Nanobody variants against a Methylobacterium cupin

The target is a cupin type-2 domain-containing protein from Methylobacterium, possibly a single domain of it.

Target sequence: MSGVIDVPGFRGTVIGTVGTMTIVRGTLHGELAAHVAETDELVVVLSGAIVVQVDGSCKNLQPGDCSVIPKGTEHRVSAADPSLVVIVAR

Starting nanobody (VHH), numbered sequentially along the chain: EVQLVESGGGLVQPGGSLRLSCAASGFTFSKRYMSWVRQAPGKGLEWVSYISKDGSTTNYADSVKGRFTISRDNSKNTLYLQMNSLRAEDTASYYCARGGYWSAFSGVWGQGTLVTVSS

In silico complex, binder last:
């Protein structure tokens, strides 16, 4: 059963699982609303560029970059132009 | 051991309202994000909404924003979805899911409750 995620700023699909981790591939085309990570989350940039905000700090990510968002951390991600990412989370 | 039991689905006319409930057991409900997901006939699973542990943070899919409201009562271990201004495209089986945004797709779901929006 494939899952579609269609939320403000992001559209993607579940492309698989590894153990208990869900793998999502999608396009970030705005700001994904802030939420608290229940486990460590991995965000990988495939194309474009994104900004990851964690506790007031910003990281700019380019294709090939990744960021680990620690468990319990409120975070948001955004892109000025449509950007392709993979998200791995539990 | 973990159980999620959805209820409140049914047949409703376009523009109508329904309130779904999900009774949770077998885990500490108040320490988990909860989600609603849905599956329209012959389609893939679509995430609908999540709510944080204490209910202070919510988020919604574009397709339902402004029409649906997620809520929870931690004293009753119950998750709710208020659905207003229902449309034919909201016809689906609705599932209560343990977890937030991403982990709702990990497969810990109830049996579902069917909502049919038809004149």
């Amino acid at each position: 059963m494939s899952g579609v995620i269609d939320v403000p700023g992001f559209r993607g699909t579940v492309i698989g699982t590894v153990g208990t981790m869900t793998i999502v591939r999608g396009t970030l085309h705005g700001e994904l609303a802030a939420h608290v990570a229940e486990t460590d989350e991995l965000v990988v940039v495939l194309s474009g560029a994104i900004v990851v905000q964690v506790d007031g700090s910003c990281k700019n990510l380019q294709p090939g970059d990744c960021s680990v968002i620690p468990k319990g951390t409120e975070h948001r991600v955004s892109a000025a132009d449509p950007s392709l990412v993979v998200i791995v989370a539990r | 051991e973990v159980q999620l039991v959805e209820s409140g689905g049914g047949l409703v006319q376009p523009g109508g309202s329904l309130r779904l409930s999900c009774a949770a057991s077998g885990f500490t409900f108040s320490k988990r994000y909860m989600s609603w997901v849905r599956q329209a006939p012959g389609k893939g699973l679509e995430w609908v909404s999540y709510i944080s542990k204490d209910g202070s943070t919510t988020n919604y899919a574009d397709s339902v924003k402004g029409r649906f409201t997620i809520s929870r009562d931690n004293s009753k271990n119950t998750l709710y979805l208020q659905m207003n201004s229902l449309r034919a495209e909201d016809t689906a089986s609705y599932y209560c899911a343990r977890g937030g945004y991403w982990s709702a797709f990990s497969g810990v779901w109830g049996q579902g409750t069917l909502v049919t929006v038809s004149s």

All structures here are computed, and every effect on binding is a prediction drawn from them, not a measurement.

The first variant is Y33I, in the nanobody's CDR1. Y33 lies against target V36 and E38, with one hydrogen bond to the V36 backbone and another from its own backbone to E38. Predicted binding is about the same. Isoleucine keeps both interactions with E38 and gives up V36, which suggests that the tyrosine's bond there adds little. The starting sequence remains the working design.

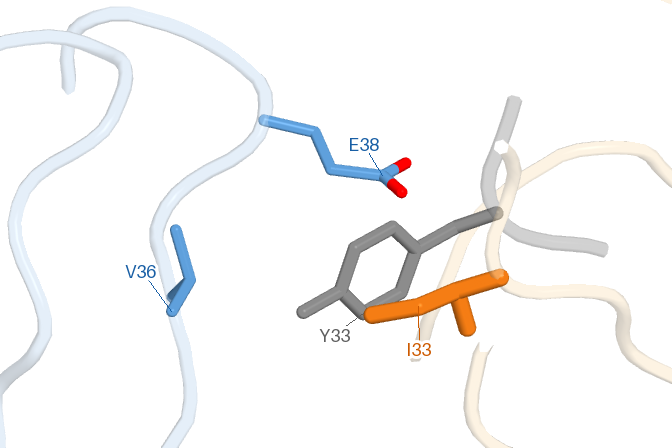
Y33I beside target V36 and E38, with the old side chain in gray, the new one in orange and target residues in blue. The close-ups each come from a single predicted structure, whose polar contacts are dashed; the text goes by what most predictions agree on, which may be fewer bonds.

S103A changes a CDR3 serine that touches target R90 and hydrogen bonds to its backbone. This variant is predicted to bind worse and is set aside. It has no reliable pose, so the missing hydroxyl is only a plausible explanation.

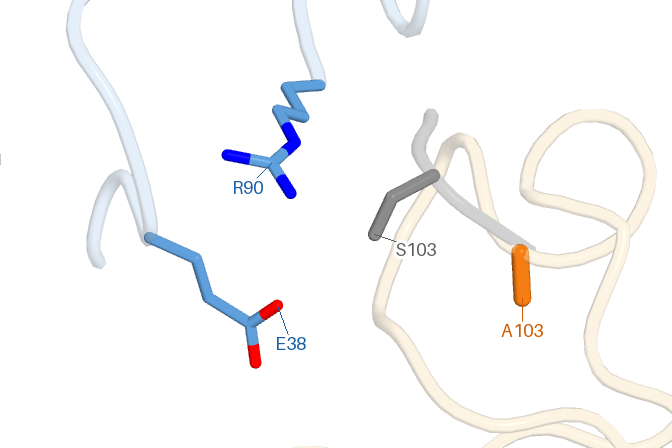
S103A laid onto the earlier design's pose, with target E38 and R90.

Y33L puts leucine in place of the tyrosine that contacts target V36 and E38. The mutation makes no real difference to predicted binding, and Y33 stays. Like isoleucine, leucine holds on to E38 alone. The bond from binder S103 to target R90 also disappears, so that particular bond seems dispensable.

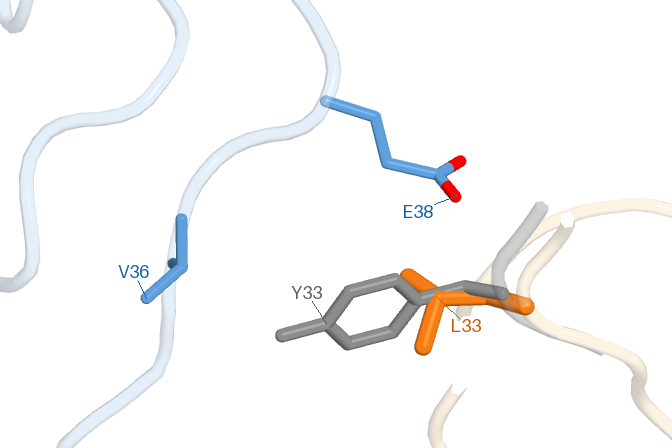
Y33L with target V36 and E38.

Y33R/S103W replaces both the tyrosine at target V36 and E38 and the serine at target R90. Together the mutations are predicted to diminish binding, and neither is kept. The complex cannot be modeled with confidence. Tryptophan may be too bulky for the serine's place, but its effect cannot be separated from the arginine's.

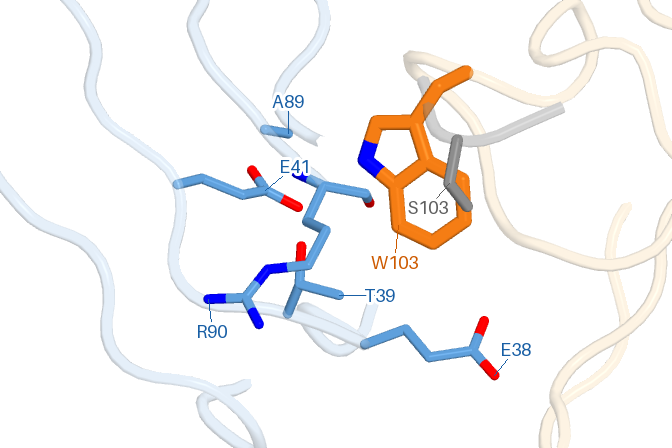
S103W with target E38, T39, E41, A89 and R90.

Y101M alters a CDR3 tyrosine resting on target V7 and L32. It is predicted to bind far better and becomes the working design. Methionine contacts I5 and V7, and its flexible, nonpolar chain may fit this hydrophobic strand more easily than a rigid ring does. Its neighbors adjust too: binder W102 gains a backbone hydrogen bond to target T22 and packing against E41, while binder S103 bonds to target E38. In CDR1, R32 loses its salt bridge to E38, and Y33 loses its V36 packing and its backbone bond to E38.

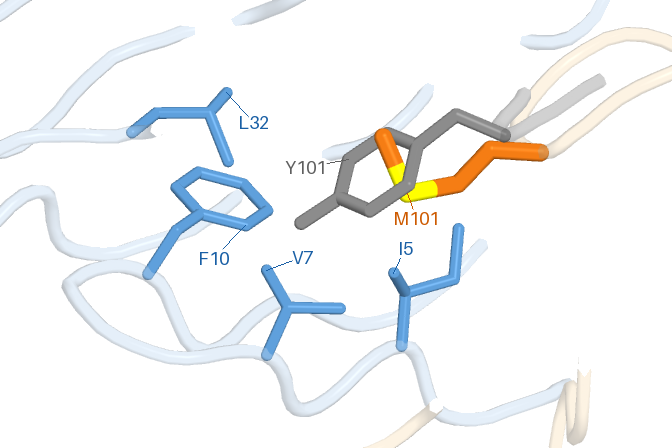
Y101M among target I5, V7, F10 and L32.

G99I/W102S changes two CDR3 residues. G99 only grazes target E38, whereas W102 sits among target I5, F10, V24, E41, I87 and A89 and bonds through its backbone to T22. The pair is predicted to diminish binding sharply and is dropped. No dependable pose emerges. Serine could hardly fill the tryptophan's largely hydrophobic pocket, though adding a side chain at 99 may be harmful in itself.

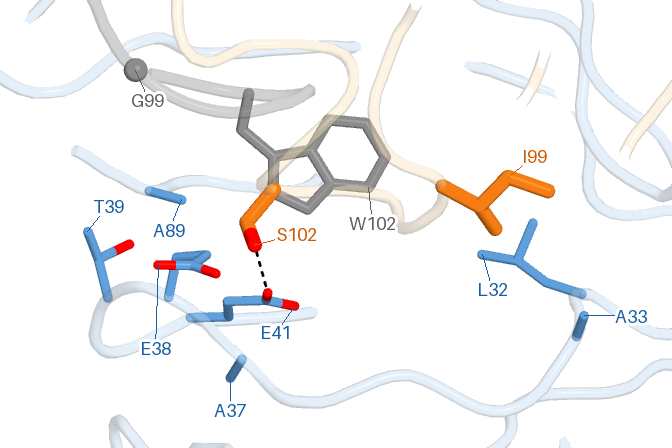
G99I/W102S with target L32, A33, A37, E38, T39, E41 and A89.

In Y33F/S106A, each position loses a hydroxyl. Y33 now leans only on target E38, and S106 in CDR3 hydrogen bonds to target T22 and the T20 backbone. The variant is predicted to bind worse, so the working design stands. F33 stays against E38 and adds a backbone bond to it, while A106 merely brushes the two threonines. The serine's lost bonds are a likely cost, although neither mutation is tested alone.

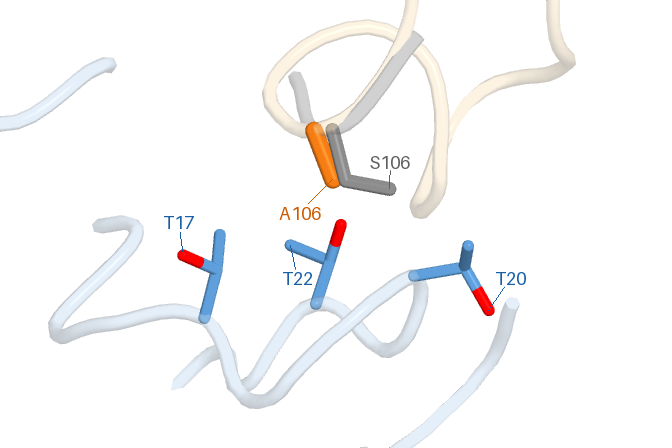
S106A near target T17, T20 and T22.

G100H adds a side chain to a CDR3 glycine whose backbone hydrogen bonds to target E38. It is predicted to diminish binding and is not kept. Histidine preserves that bond and both stacks against and hydrogen bonds to target H35. Binder R32 and Y33 even recover their bonds to E38. However, binder S103 lets go of E38 and binder D62 leaves target P8, so accommodating the ring may shift the nanobody unfavorably.

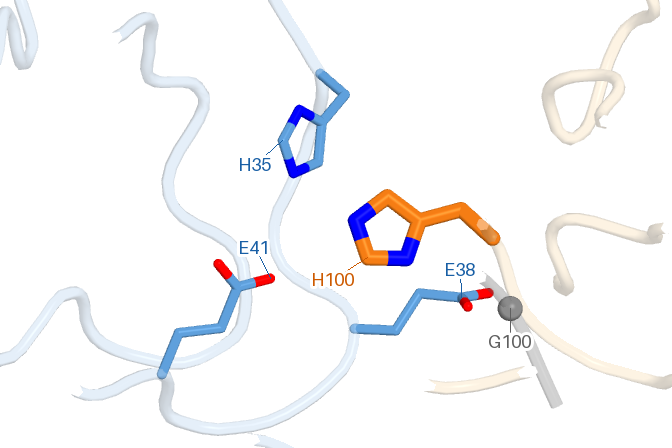
G100H with target H35, E38 and E41.

Y33R/S106L replaces the tyrosine against target E38 and the serine bonded to target T20 and T22. This combination is predicted to bind worse and is discarded. R33 forms a salt bridge with E38 and reaches the backbone of target R90, while L106 makes nonpolar contact with T17 and T22. Binder G100 and S103 both lose their bonds to E38, and W102 no longer packs against target E41. Arginine may be competing with CDR3 for E38, but the loss of the serine's bonds could also be responsible.

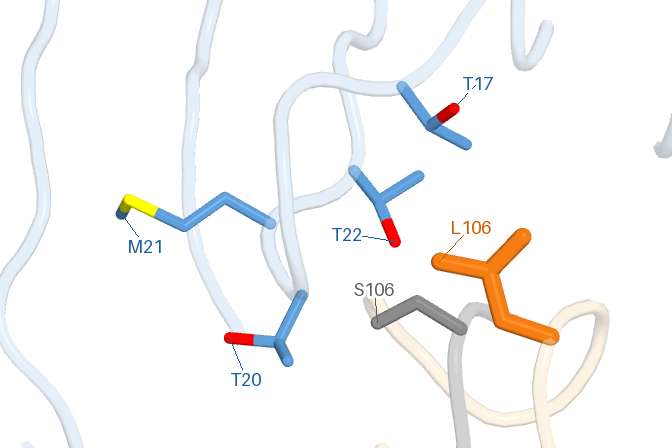
S106L with target T17, T20, M21 and T22.

S103T/S106Q changes two CDR3 serines, the first bonded to target E38 and the second to T20 and T22. The pair is predicted to boost binding and joins Y101M in the working design. T103 retains the E38 bond and adds contact with target A89, plausibly through its extra methyl group. Q106 lies against target T17 without the serine's bonds, so those are evidently not essential. Binder W102 loses its bond to T22, and binder D62 is no longer close to the like charge of target D6. Either mutation, or both, could account for the gain.

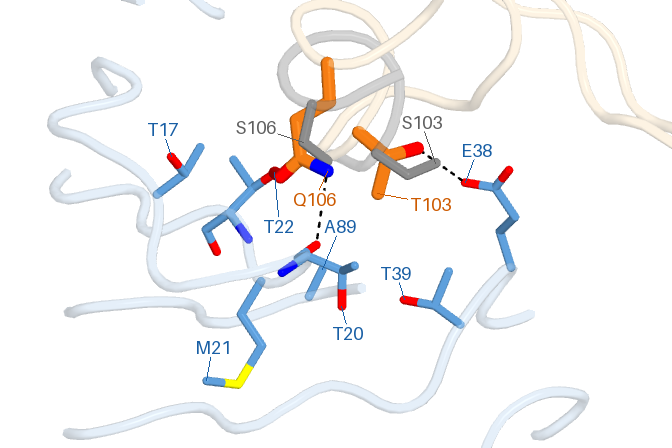
S103T/S106Q with target T17, T20, M21, T22, E38, T39 and A89.

Q106Y puts an aromatic ring where the glutamine meets target T17. It is predicted to bind far worse, and Q106 stays. Tyrosine settles against target V14, T22 and V24 instead, and binder R32 and Y33 regain their bonds to E38. These contacts do not explain the drop, though the ring may intrude on surface that binder W102 and F105 already use.

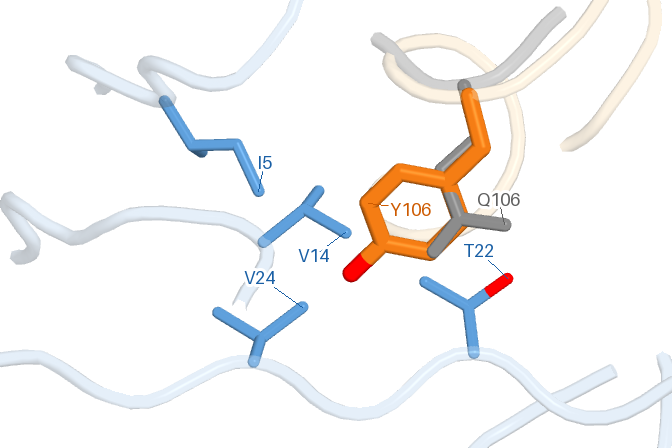
Q106Y with target I5, V14, T22 and V24, the old binder laid onto the new pose.

R32Y/T103S swaps a CDR1 arginine that now has no consistent target contact and reverts the threonine touching target E38 and A89. The mutations are predicted to diminish binding greatly and are left out. Y32 finds no steady partner either, and S103 keeps the E38 bond but not A89. Binder Q106 gains contacts with target T20 and M21, and binder D62 again approaches target D6. The lost methyl group and that repulsion may contribute, as may the loss of a positive charge near an acidic patch.

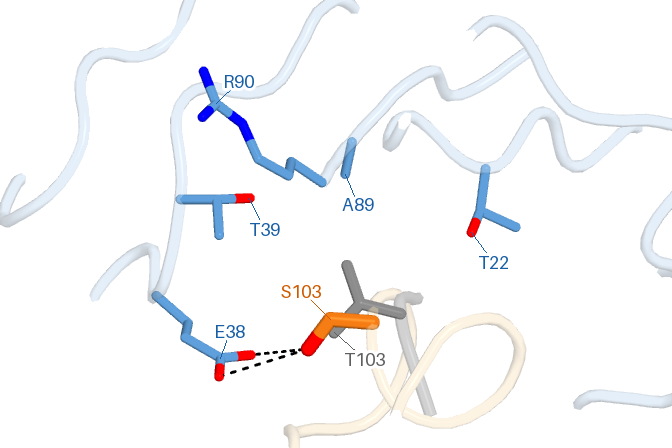
T103S with target T22, E38, T39, A89 and R90.

G100D places an acid at the glycine whose backbone bonds to target E38. The variant is predicted to bind much worse and is not carried forward. D100 loses that bond and sits close to target E41, another negative charge. Binder W102 loses its hold on E41 and T103 its bond to E38, while R32 and Y33 bond to E38 again. Repulsion probably pushes CDR3 off the two glutamates.

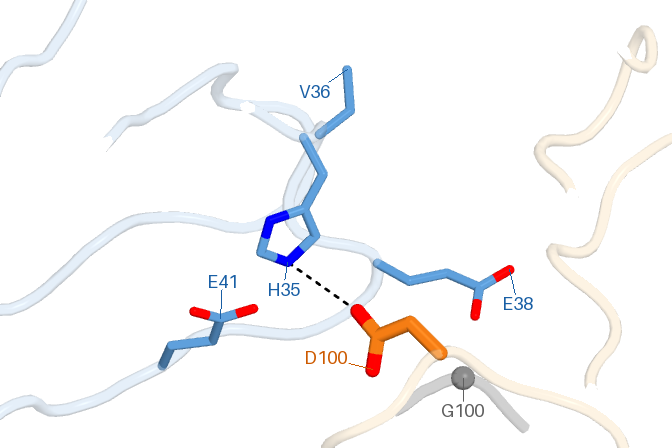
G100D with target H35, V36, E38 and E41.

Y33F/G99L changes the tyrosine lying on target E38 and the glycine at the edge of that same residue. A large loss of binding is predicted, so the working design is unchanged. With no trustworthy pose, the cause is open, although leucine is much the greater change in size.

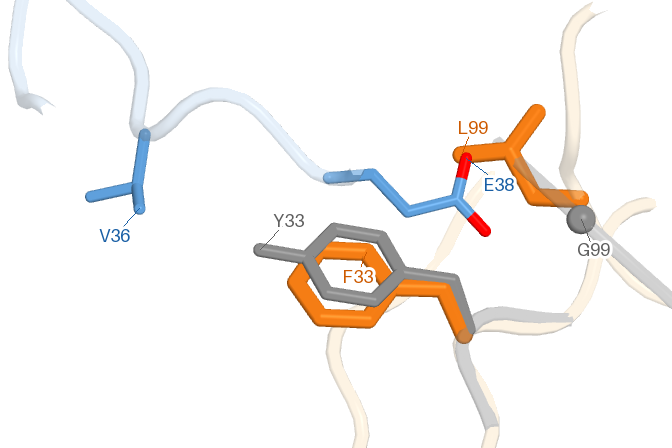
Y33F/G99L laid onto the earlier design's pose, with target V36 and E38.

Y33V shortens the side chain that rests against target E38. It is predicted to bind far worse, and tyrosine is retained. Valine still touches E38, so the contacts offer little explanation. It may cover too little surface, although the only slightly larger isoleucine and leucine are tolerated in the starting design.

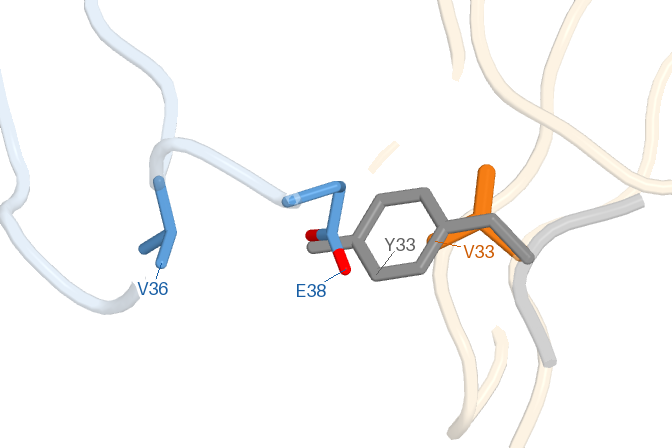
Y33V with target V36 and E38.

Y50W/G100R enlarges a CDR2 tyrosine that now only skims target H35, along with the glycine bonded to target E38. The pair is predicted to diminish binding severely and is dropped. Its pose is too uncertain to interpret. Arginine would complement the nearby glutamates, but as with histidine and aspartate, position 100 may not accommodate a side chain well. W50 could share the blame.

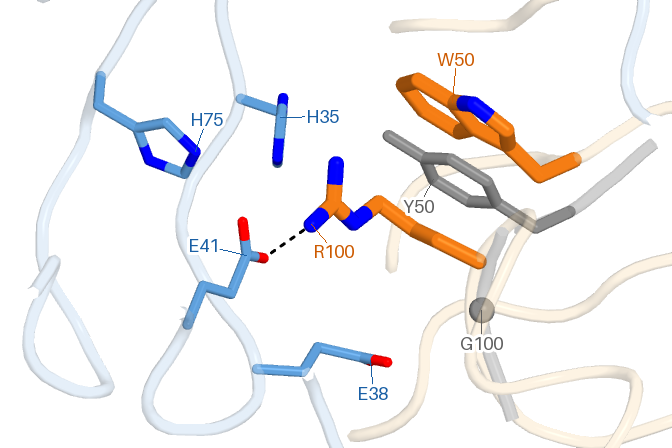
Y50W/G100R with target H35, E38, E41 and H75.

G99L on its own changes the glycine that makes glancing contact with target E38. This variant is predicted to bind far worse, and G99 stays. Again no reliable pose is found. Leucine alone is thus enough for a loss like that of Y33F/G99L, perhaps because the loop needs glycine's small size or backbone freedom here.

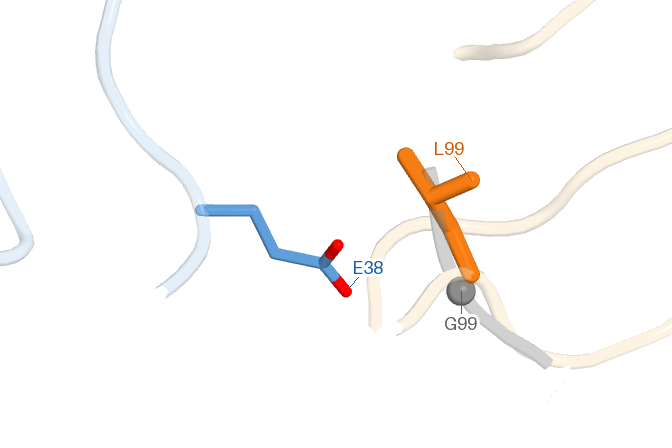
G99L laid onto the earlier design's pose, with target E38.

Y33W gives a larger ring to the CDR1 residue in contact with target E38. It is predicted to boost binding and enters the working design. Tryptophan lies across both V36 and E38. Its broad face probably restores the V36 packing that tyrosine lost with Y101M, while still covering the glutamate's nonpolar stem.

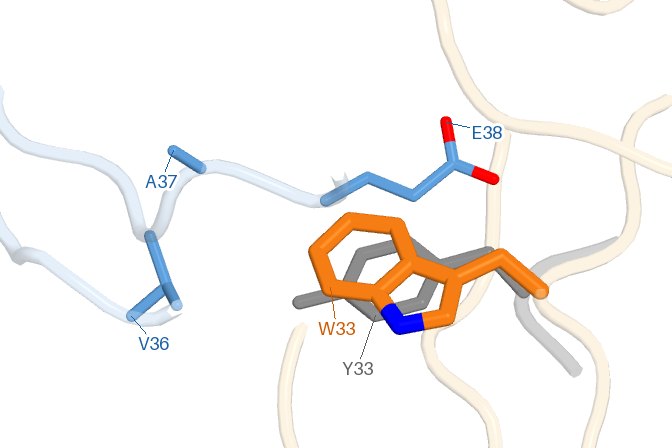
Y33W with target V36, A37 and E38.

Y50K puts a positive charge in place of the tyrosine that lightly touches target H35. The variant is predicted to bind worse and is not adopted. K50 makes a salt bridge with target E38, but binder T103 loses its bond to E38 while gaining contact with A89, and binder W109 leaves target M1. As with R33, the new cation may take E38 away from CDR3.

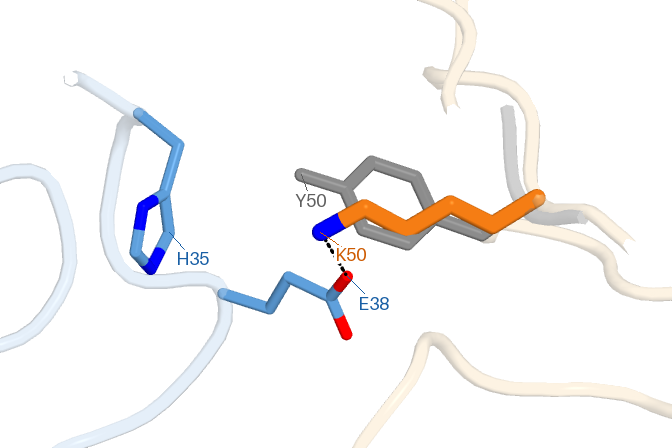
Y50K with target H35 and E38.

The best design overall is Y33W/Y101M/S103T/S106Q. It is predicted to bind far better than the starting nanobody, and its interface is modeled with confidence.

Final sequence: EVQLVESGGGLVQPGGSLRLSCAASGFTFSKRWMSWVRQAPGKGLEWVSYISKDGSTTNYADSVKGRFTISRDNSKNTLYLQMNSLRAEDTASYYCARGGMWTAFQGVWGQGTLVTVSS

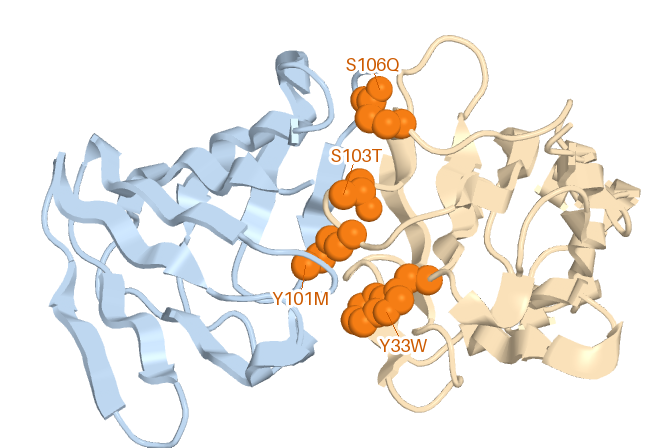
The final complex, with the target in pale blue, the binder in pale orange and the side chains that differ from the start as orange spheres.

The predictions favor a binder that pairs with the target's N-terminal strand and covers the hydrophobic surface beside it. Framework L45 and W47 make backbone hydrogen bonds with target V4, D62 does so with target D6, and W109 contacts target M1. In CDR3, flexible, nonpolar M101 suits target I5 and V7, and F105 covers M1, G3, I5 and V14. W102 fills the pocket of target I5, F10, V24, L32, I87 and A89 and hydrogen bonds to E41.

Around target E38, the models prefer neutral partners: the backbone of G100, a small hydroxyl side chain at 103 and a broad aromatic at 33 that also reaches V36. Threonine at 103 is favored together with glutamine at 106, which in the final model touches target T17 and bonds to the M1 backbone.

The predictions argue against replacing G99 or G100, especially with an acid near target E41, and against valine at 33 or tyrosine at 106. Extra salt bridges to E38 are a poor guide, since the variants that add one from position 32, 33 or 50 are all predicted to bind worse, usually while CDR3 loses a bond to that same glutamate.